Researcher: The target is the bacterial hydrogenase maturation factor HypA, with the sequence: MHEISLIESVVALVEDERRKQDFSRVRMIRLRLGALGHAEPEALRFCFDAVTRGTIAEGARLDIDIVLGEGWCSSCSRTVPLEERFAACPICGNAPVQMTAGDELRVAEMEVE

The starting minibinder is: MKALFVFDEEGRPPILIFRDEEKDTFDIEVFDYIDGIRILKSYNRYYRKDVPEEYRELVEILL

Modeller: All structures and effects here come from computation, not from experimental measurement.

Researcher: The first round is A3→L, in the binder's first strand. What happens?

Modeller: The starting design has no reliable placement on the target, so A3 has no known contacts. The variant ranks worse. It cannot be placed reliably either, leaving the reason unclear.

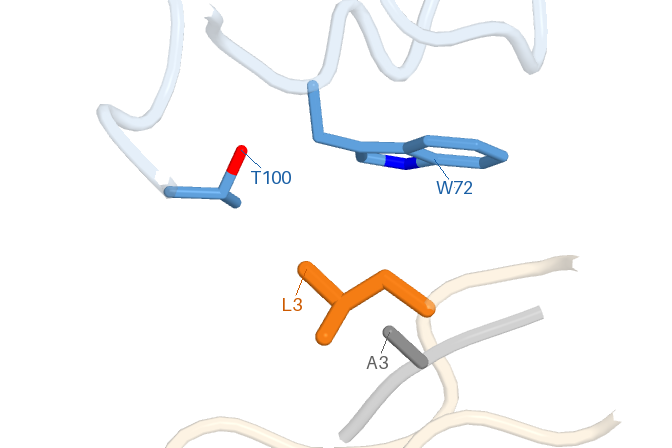
A3→L near target W72 and T100, with the old binder overlaid on the new pose, the old side chain gray, the new one orange and target residues blue. These views use one predicted model apiece and draw its polar contacts as dashes; the description keeps to bonds found in a majority of the models.

Researcher: What about R56→L, in the binder's helix?

Modeller: R56 likewise has no known partner. Predicted affinity increases, and this design becomes the template that later edits build on. L56 makes no consistent contact with the target, so any benefit is probably indirect.

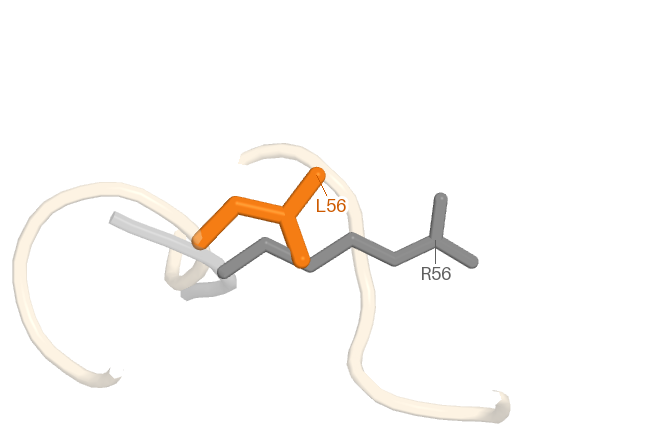
R56→L, with no target residue close enough to draw.

Researcher: And I37→E + R38→Q + L58→H?

Modeller: In the binder's fourth strand, I37 has no lasting target contact, while R38 forms a salt bridge with target E17 but lies near the positive K20. L58, in the helix, grazes target E109. Computed binding goes up sharply, and all three edits enter the template. H58 hydrogen-bonds to E109, and neither E37 nor Q38 engages the target. Binder P13 gains contact with target E17, while binder E9 loses a salt bridge to target R32. The new hydrogen bond and relief of charge repulsion may both help, but this round cannot separate them.

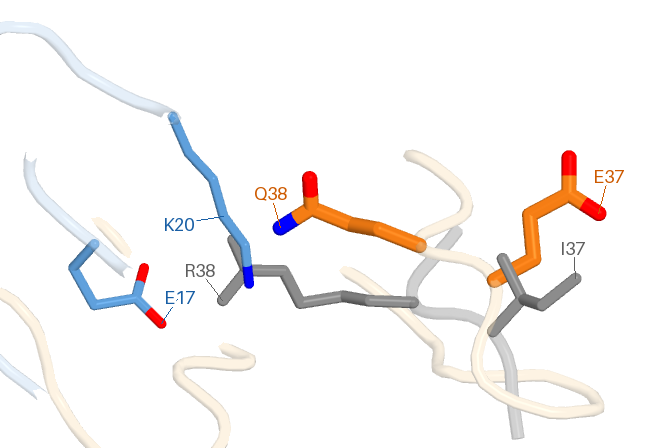
R38→Q and I37→E, with target E17 and K20.

Researcher: What does L4→Y do in the first strand?

Modeller: L4 rests against target E111. The variant ranks much worse. Y4 contacts and hydrogen-bonds to target E109 instead, while binder F5 loses target Q21, and binder F7 and P13 lose target E17. The bulky ring seems to shift the strand, which a few new contacts do not make up for.

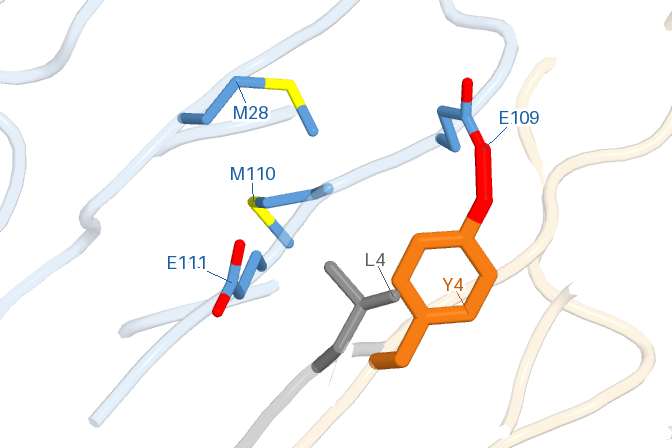
L4→Y, with target M28, E109, M110 and E111.

Researcher: How about reversing a charge with K2→E?

Modeller: K2, early in that strand, sits near the similarly charged target R27. Predicted affinity falls. E2 does form a salt bridge with R27, but it also lies near target E111, and binder F5 loses target Q21, F23 and V112. The new repulsion and lost packing probably outweigh the bridge.

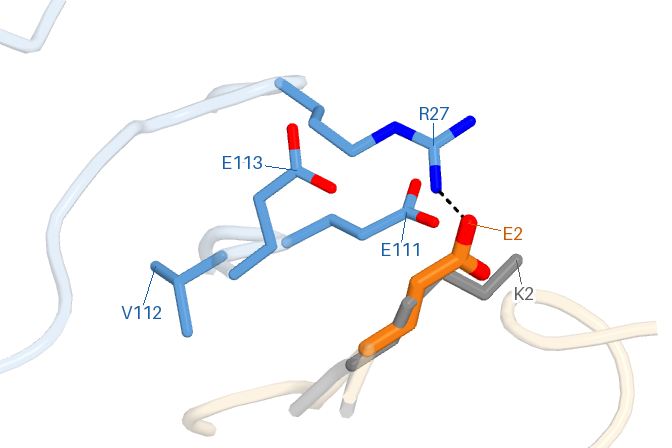
K2→E, with target R27, E111, V112 and E113.

Researcher: And G11→L, in the loop after that strand?

Modeller: G11 only brushes target L13. The variant is expected to be a weaker binder, although L11 reaches target S9, V10 and V107. Those contacts do not explain the drop; perhaps the loop needs glycine's backbone freedom.

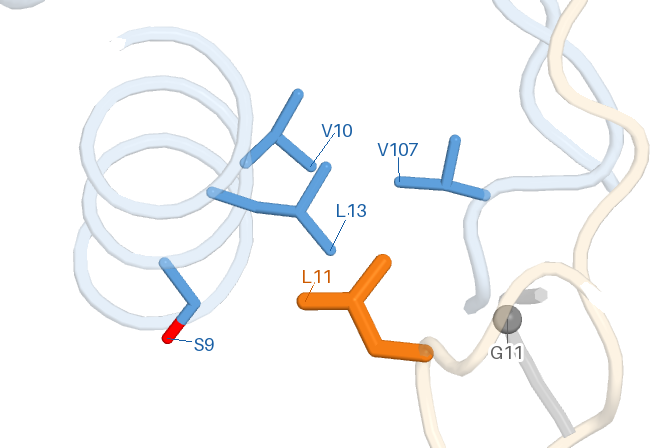
G11→L, with target S9, V10, L13 and V107.

Researcher: What happens with F7→D?

Modeller: F7, in the first strand, lies against target L13, E17 and V107 through M110, and its backbone hydrogen-bonds to R106 and A108. Computed binding drops steeply, and the binder can no longer be placed reliably. A short, charged side chain presumably suits this largely hydrophobic patch poorly, especially with acidic residues around it.

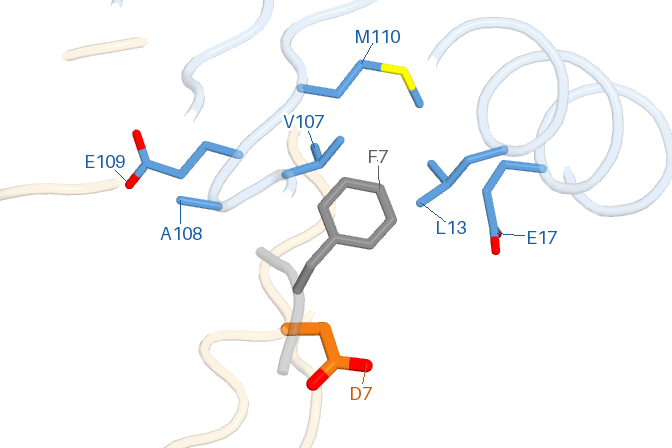
F7→D overlaid on the earlier design's pose, with target L13, E17, V107, A108, E109 and M110.

Researcher: What about L16→I, in the second strand?

Modeller: L16 leans on target Q21. This one ranks better and becomes the template. I16 only skims Q21, binder L62 eases away from target E111, and binder E9 comes near the negative target E104, none of which explains a gain. Isoleucine's preference for strands may steady the fold.

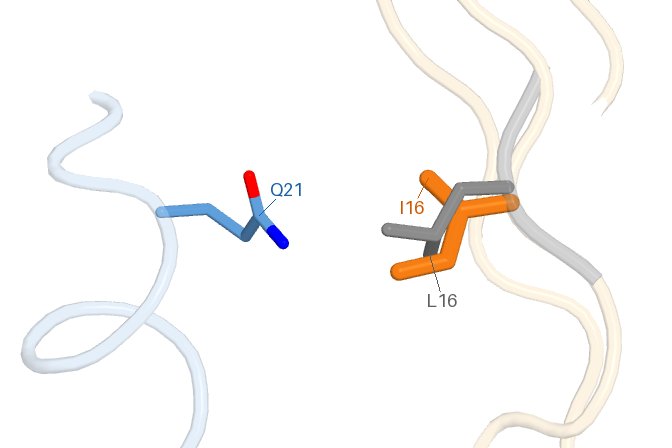
L16→I, with target Q21.

Researcher: And V59→A, in the helix?

Modeller: V59 has no regular partner on the target. Predicted affinity is about the same, so the template stays. A59 has no partner either, and the closer packing of binder H58 and L62 against target E109 and E111 brings no evident benefit.

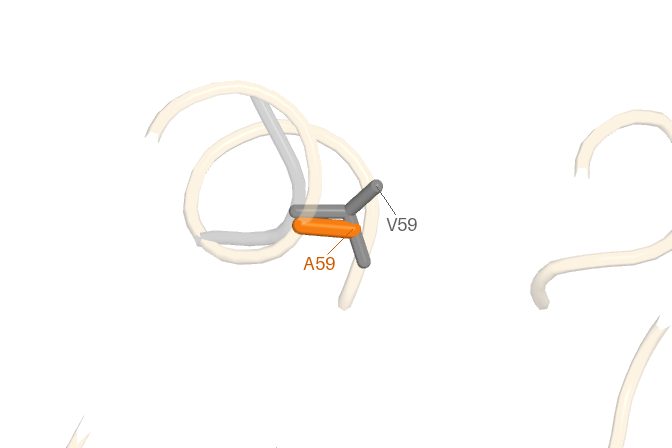
V59→A, with no target residue within drawing range.

Researcher: What comes of V6→F?

Modeller: V6, in the first strand, lightly touches target A108. Predicted affinity decreases greatly. F6 presses against target E109, while binder H58 loses its hydrogen bond to that residue and binder D8 loses its backbone hydrogen bond to target R106. The ring probably crowds out these polar contacts.

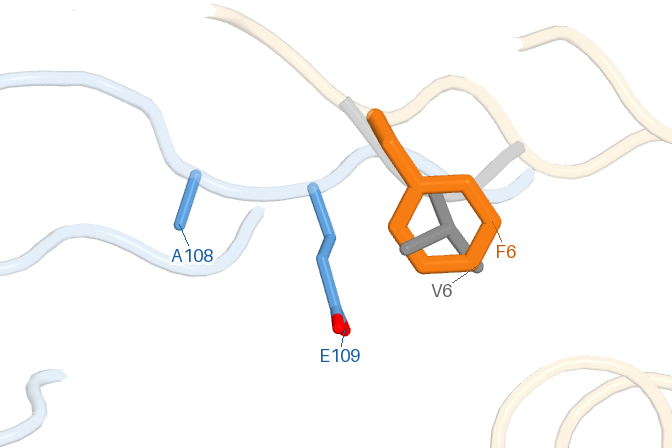
V6→F, with target A108 and E109.

Researcher: How does L4→M + I16→L + L62→D fare?

Modeller: L4 lies against target E111, L62 in the helix grazes it, and I16 skims target Q21. The combination ranks far worse. M4 spreads across target E109, M110 and E111, L16 brushes target E17, and D62 puts a negative charge near E111. Binder F5 loses target Q21, and binder F7 loses E17. Repulsion and the reversal of the earlier gain at position 16 are both plausible causes, but neither is isolated here.

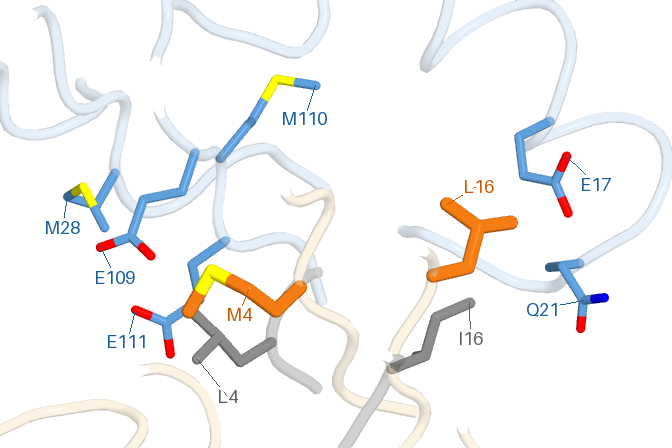
L4→M and I16→L, with target E17, Q21, M28, E109, M110 and E111.

Researcher: And M1→Y + F5→K + E9→D?

Modeller: M1, at the binder's tip, touches target F23. F5, in the first strand, nestles among target E17, Q21, F23, M110 and V112. E9, in the loop, contacts target R106 near E104. A much weaker binder is expected. K5 keeps the backbone pairing with M110, forms a salt bridge with E17 and hydrogen-bonds to Q21, and D9 forms a salt bridge with R106. However, Y1 only grazes target Q21 and E113, and K5 gives up packing with F23, M110 and V112. The lost hydrophobic contact may matter most, though the edits come together.

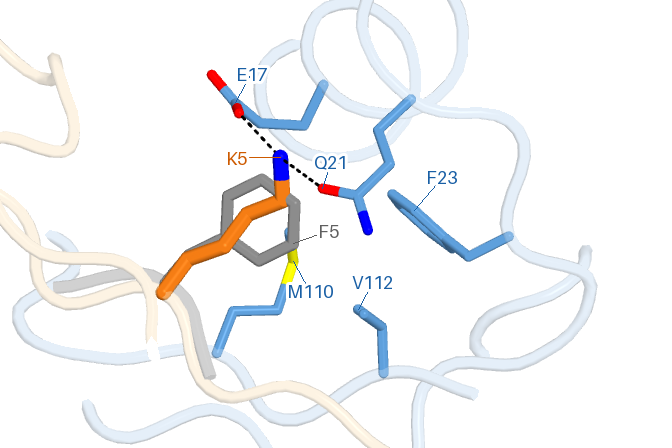
F5→K, with target E17, Q21, F23, M110 and V112.

Researcher: What about F7→M, which stays hydrophobic?

Modeller: F7 spans target L13, E17 and V107 through M110. Predicted affinity falls a long way. M7 keeps the backbone hydrogen bonds and much of the packing, but misses E17 and E109, and binder D8 loses its bond to target R106. Taken with the aspartate result, this suggests the site needs the ring's broad, rigid shape as well as its hydrophobicity.

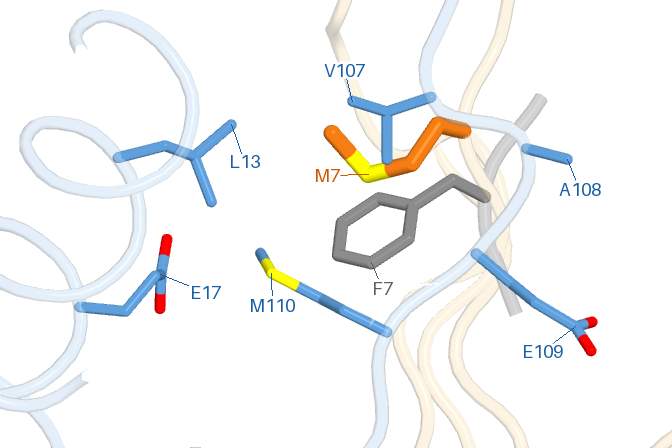
F7→M, with target L13, E17, V107, A108, E109 and M110.

Researcher: And H58→N?

Modeller: From the helix, H58 hydrogen-bonds to target E109. Computed binding goes down markedly. N58 makes no lasting target contact, binder F5 loses target Q21, and binder F7 loses target L13 and E17. Asparagine can donate hydrogen bonds but may be too short here. Leucine lacked this bond too, supporting a role for H58 in the earlier combined gain.

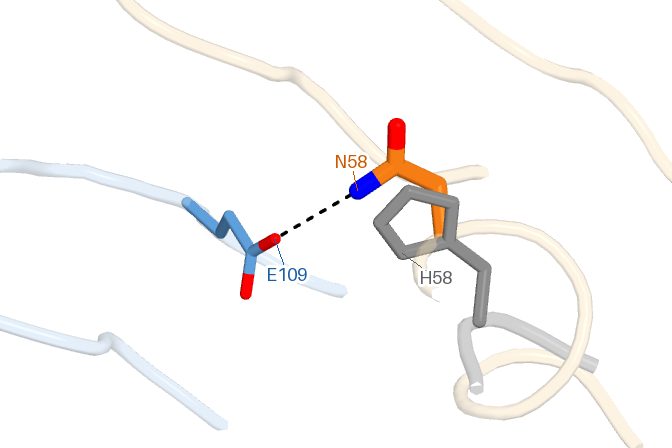
H58→N, with target E109.

Researcher: What does P14→Y do in the second strand?

Modeller: P14 has no consistent target contact. The variant is expected to be a stronger binder and takes over as the template. Y14 does not engage the target either, but binder V6 now meets target E109, and binder I61 meets target M28. Replacing proline restores a backbone NH, which may regularize the sheet and seat the binder better.

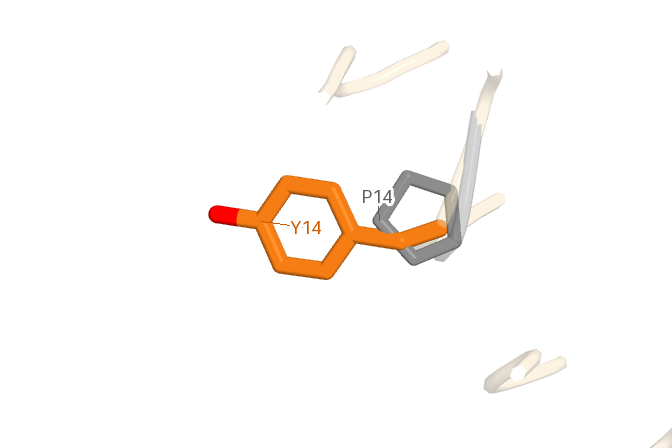
P14→Y, with no target residue near enough to show.

Researcher: How about M1→K + K2→Y + F7→V?

Modeller: M1 touches target F23, K2 brushes target E111 through E113, and F7 covers the patch around target L13 and M110. Together they rank much worse. K1 only grazes target V112 and E113, while Y2 lies against target R27 and E113. V7 keeps its backbone bonds but no longer reaches E17, E109 or M110. That fits the other replacements of F7, although the edits at the tip could contribute.

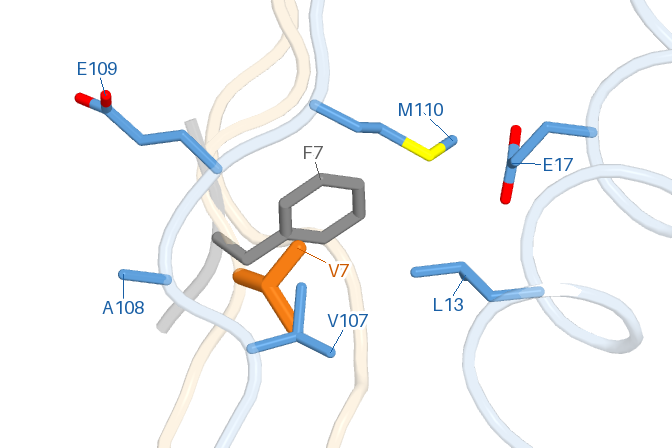
F7→V, with target L13, E17, V107, A108, E109 and M110.

Researcher: And I61→Q, in the helix?

Modeller: I61 rests on target M28 and E111. Predicted affinity decreases. Q61 hydrogen-bonds to target E109, but binder H58 stops doing so. The edit apparently trades one hydrogen bond for another while giving up nonpolar packing.

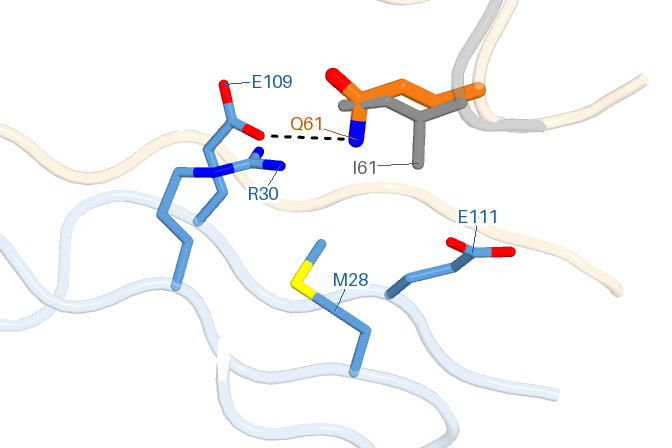
I61→Q, with target M28, R30, E109 and E111.

Researcher: What about E54→K?

Modeller: E54, also in the helix, has no regular target contact. Computed binding is essentially unchanged, and the template stays. K54 has no partner either, which probably explains why the charge matters so little.

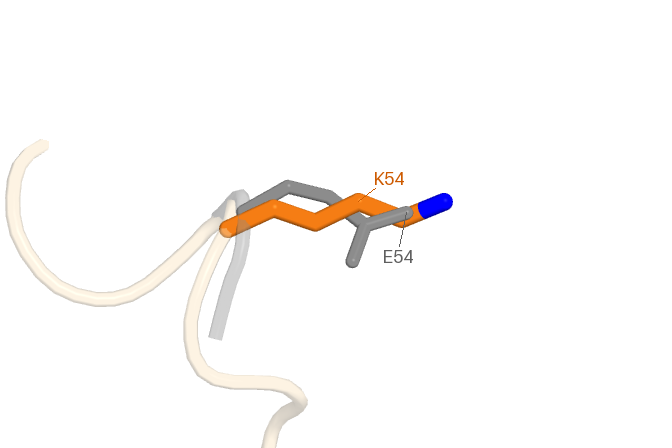
E54→K, with no target residue close enough to draw.

Researcher: Which design is best overall?

Modeller: The template carrying P14→Y + L16→I + I37→E + R38→Q + R56→L + L58→H. It ranks far better than the start and has a confidently predicted interface. Its sequence is: MKALFVFDEEGRPYIIIFRDEEKDTFDIEVFDYIDGEQILKSYNRYYRKDVPEEYLEHVEILL

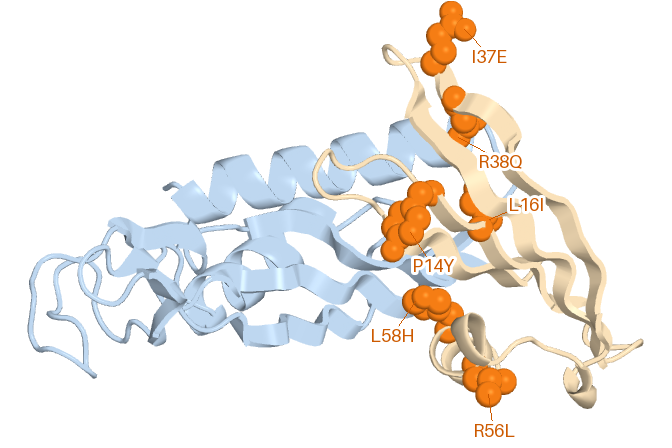
The whole final complex, with the target pale blue, the binder pale orange and side chains that differ from the start as orange spheres.

Researcher: What does this target want from a binder?

Modeller: The predictions favor a strand that pairs with the target's own, with binder A3, F5 and F7 making backbone hydrogen bonds to target V112, M110 and A108, and binder F7 and D8 bonding to target R106. They favor phenylalanine at binder position 7, over target L13, V107 and M110, and probably at position 5, against target F23, M110 and V112. Binder positions 4 and 6 suit modest aliphatic side chains.

From the binder's helix, they favor histidine at 58 to reach target E109 and a nonpolar residue at 61 against target M28. Strand-friendly residues at binder positions 14 and 16 appear to help indirectly, while 54 and 59 tolerate the changes tried.

They disfavor aromatic rings at binder positions 4 and 6, losing the ring at 7, replacing the loop glycine at 11 with leucine, and probably acidic residues near target E111. Above all, they disfavor gaining a salt bridge or hydrogen bond at the expense of existing hydrophobic packing.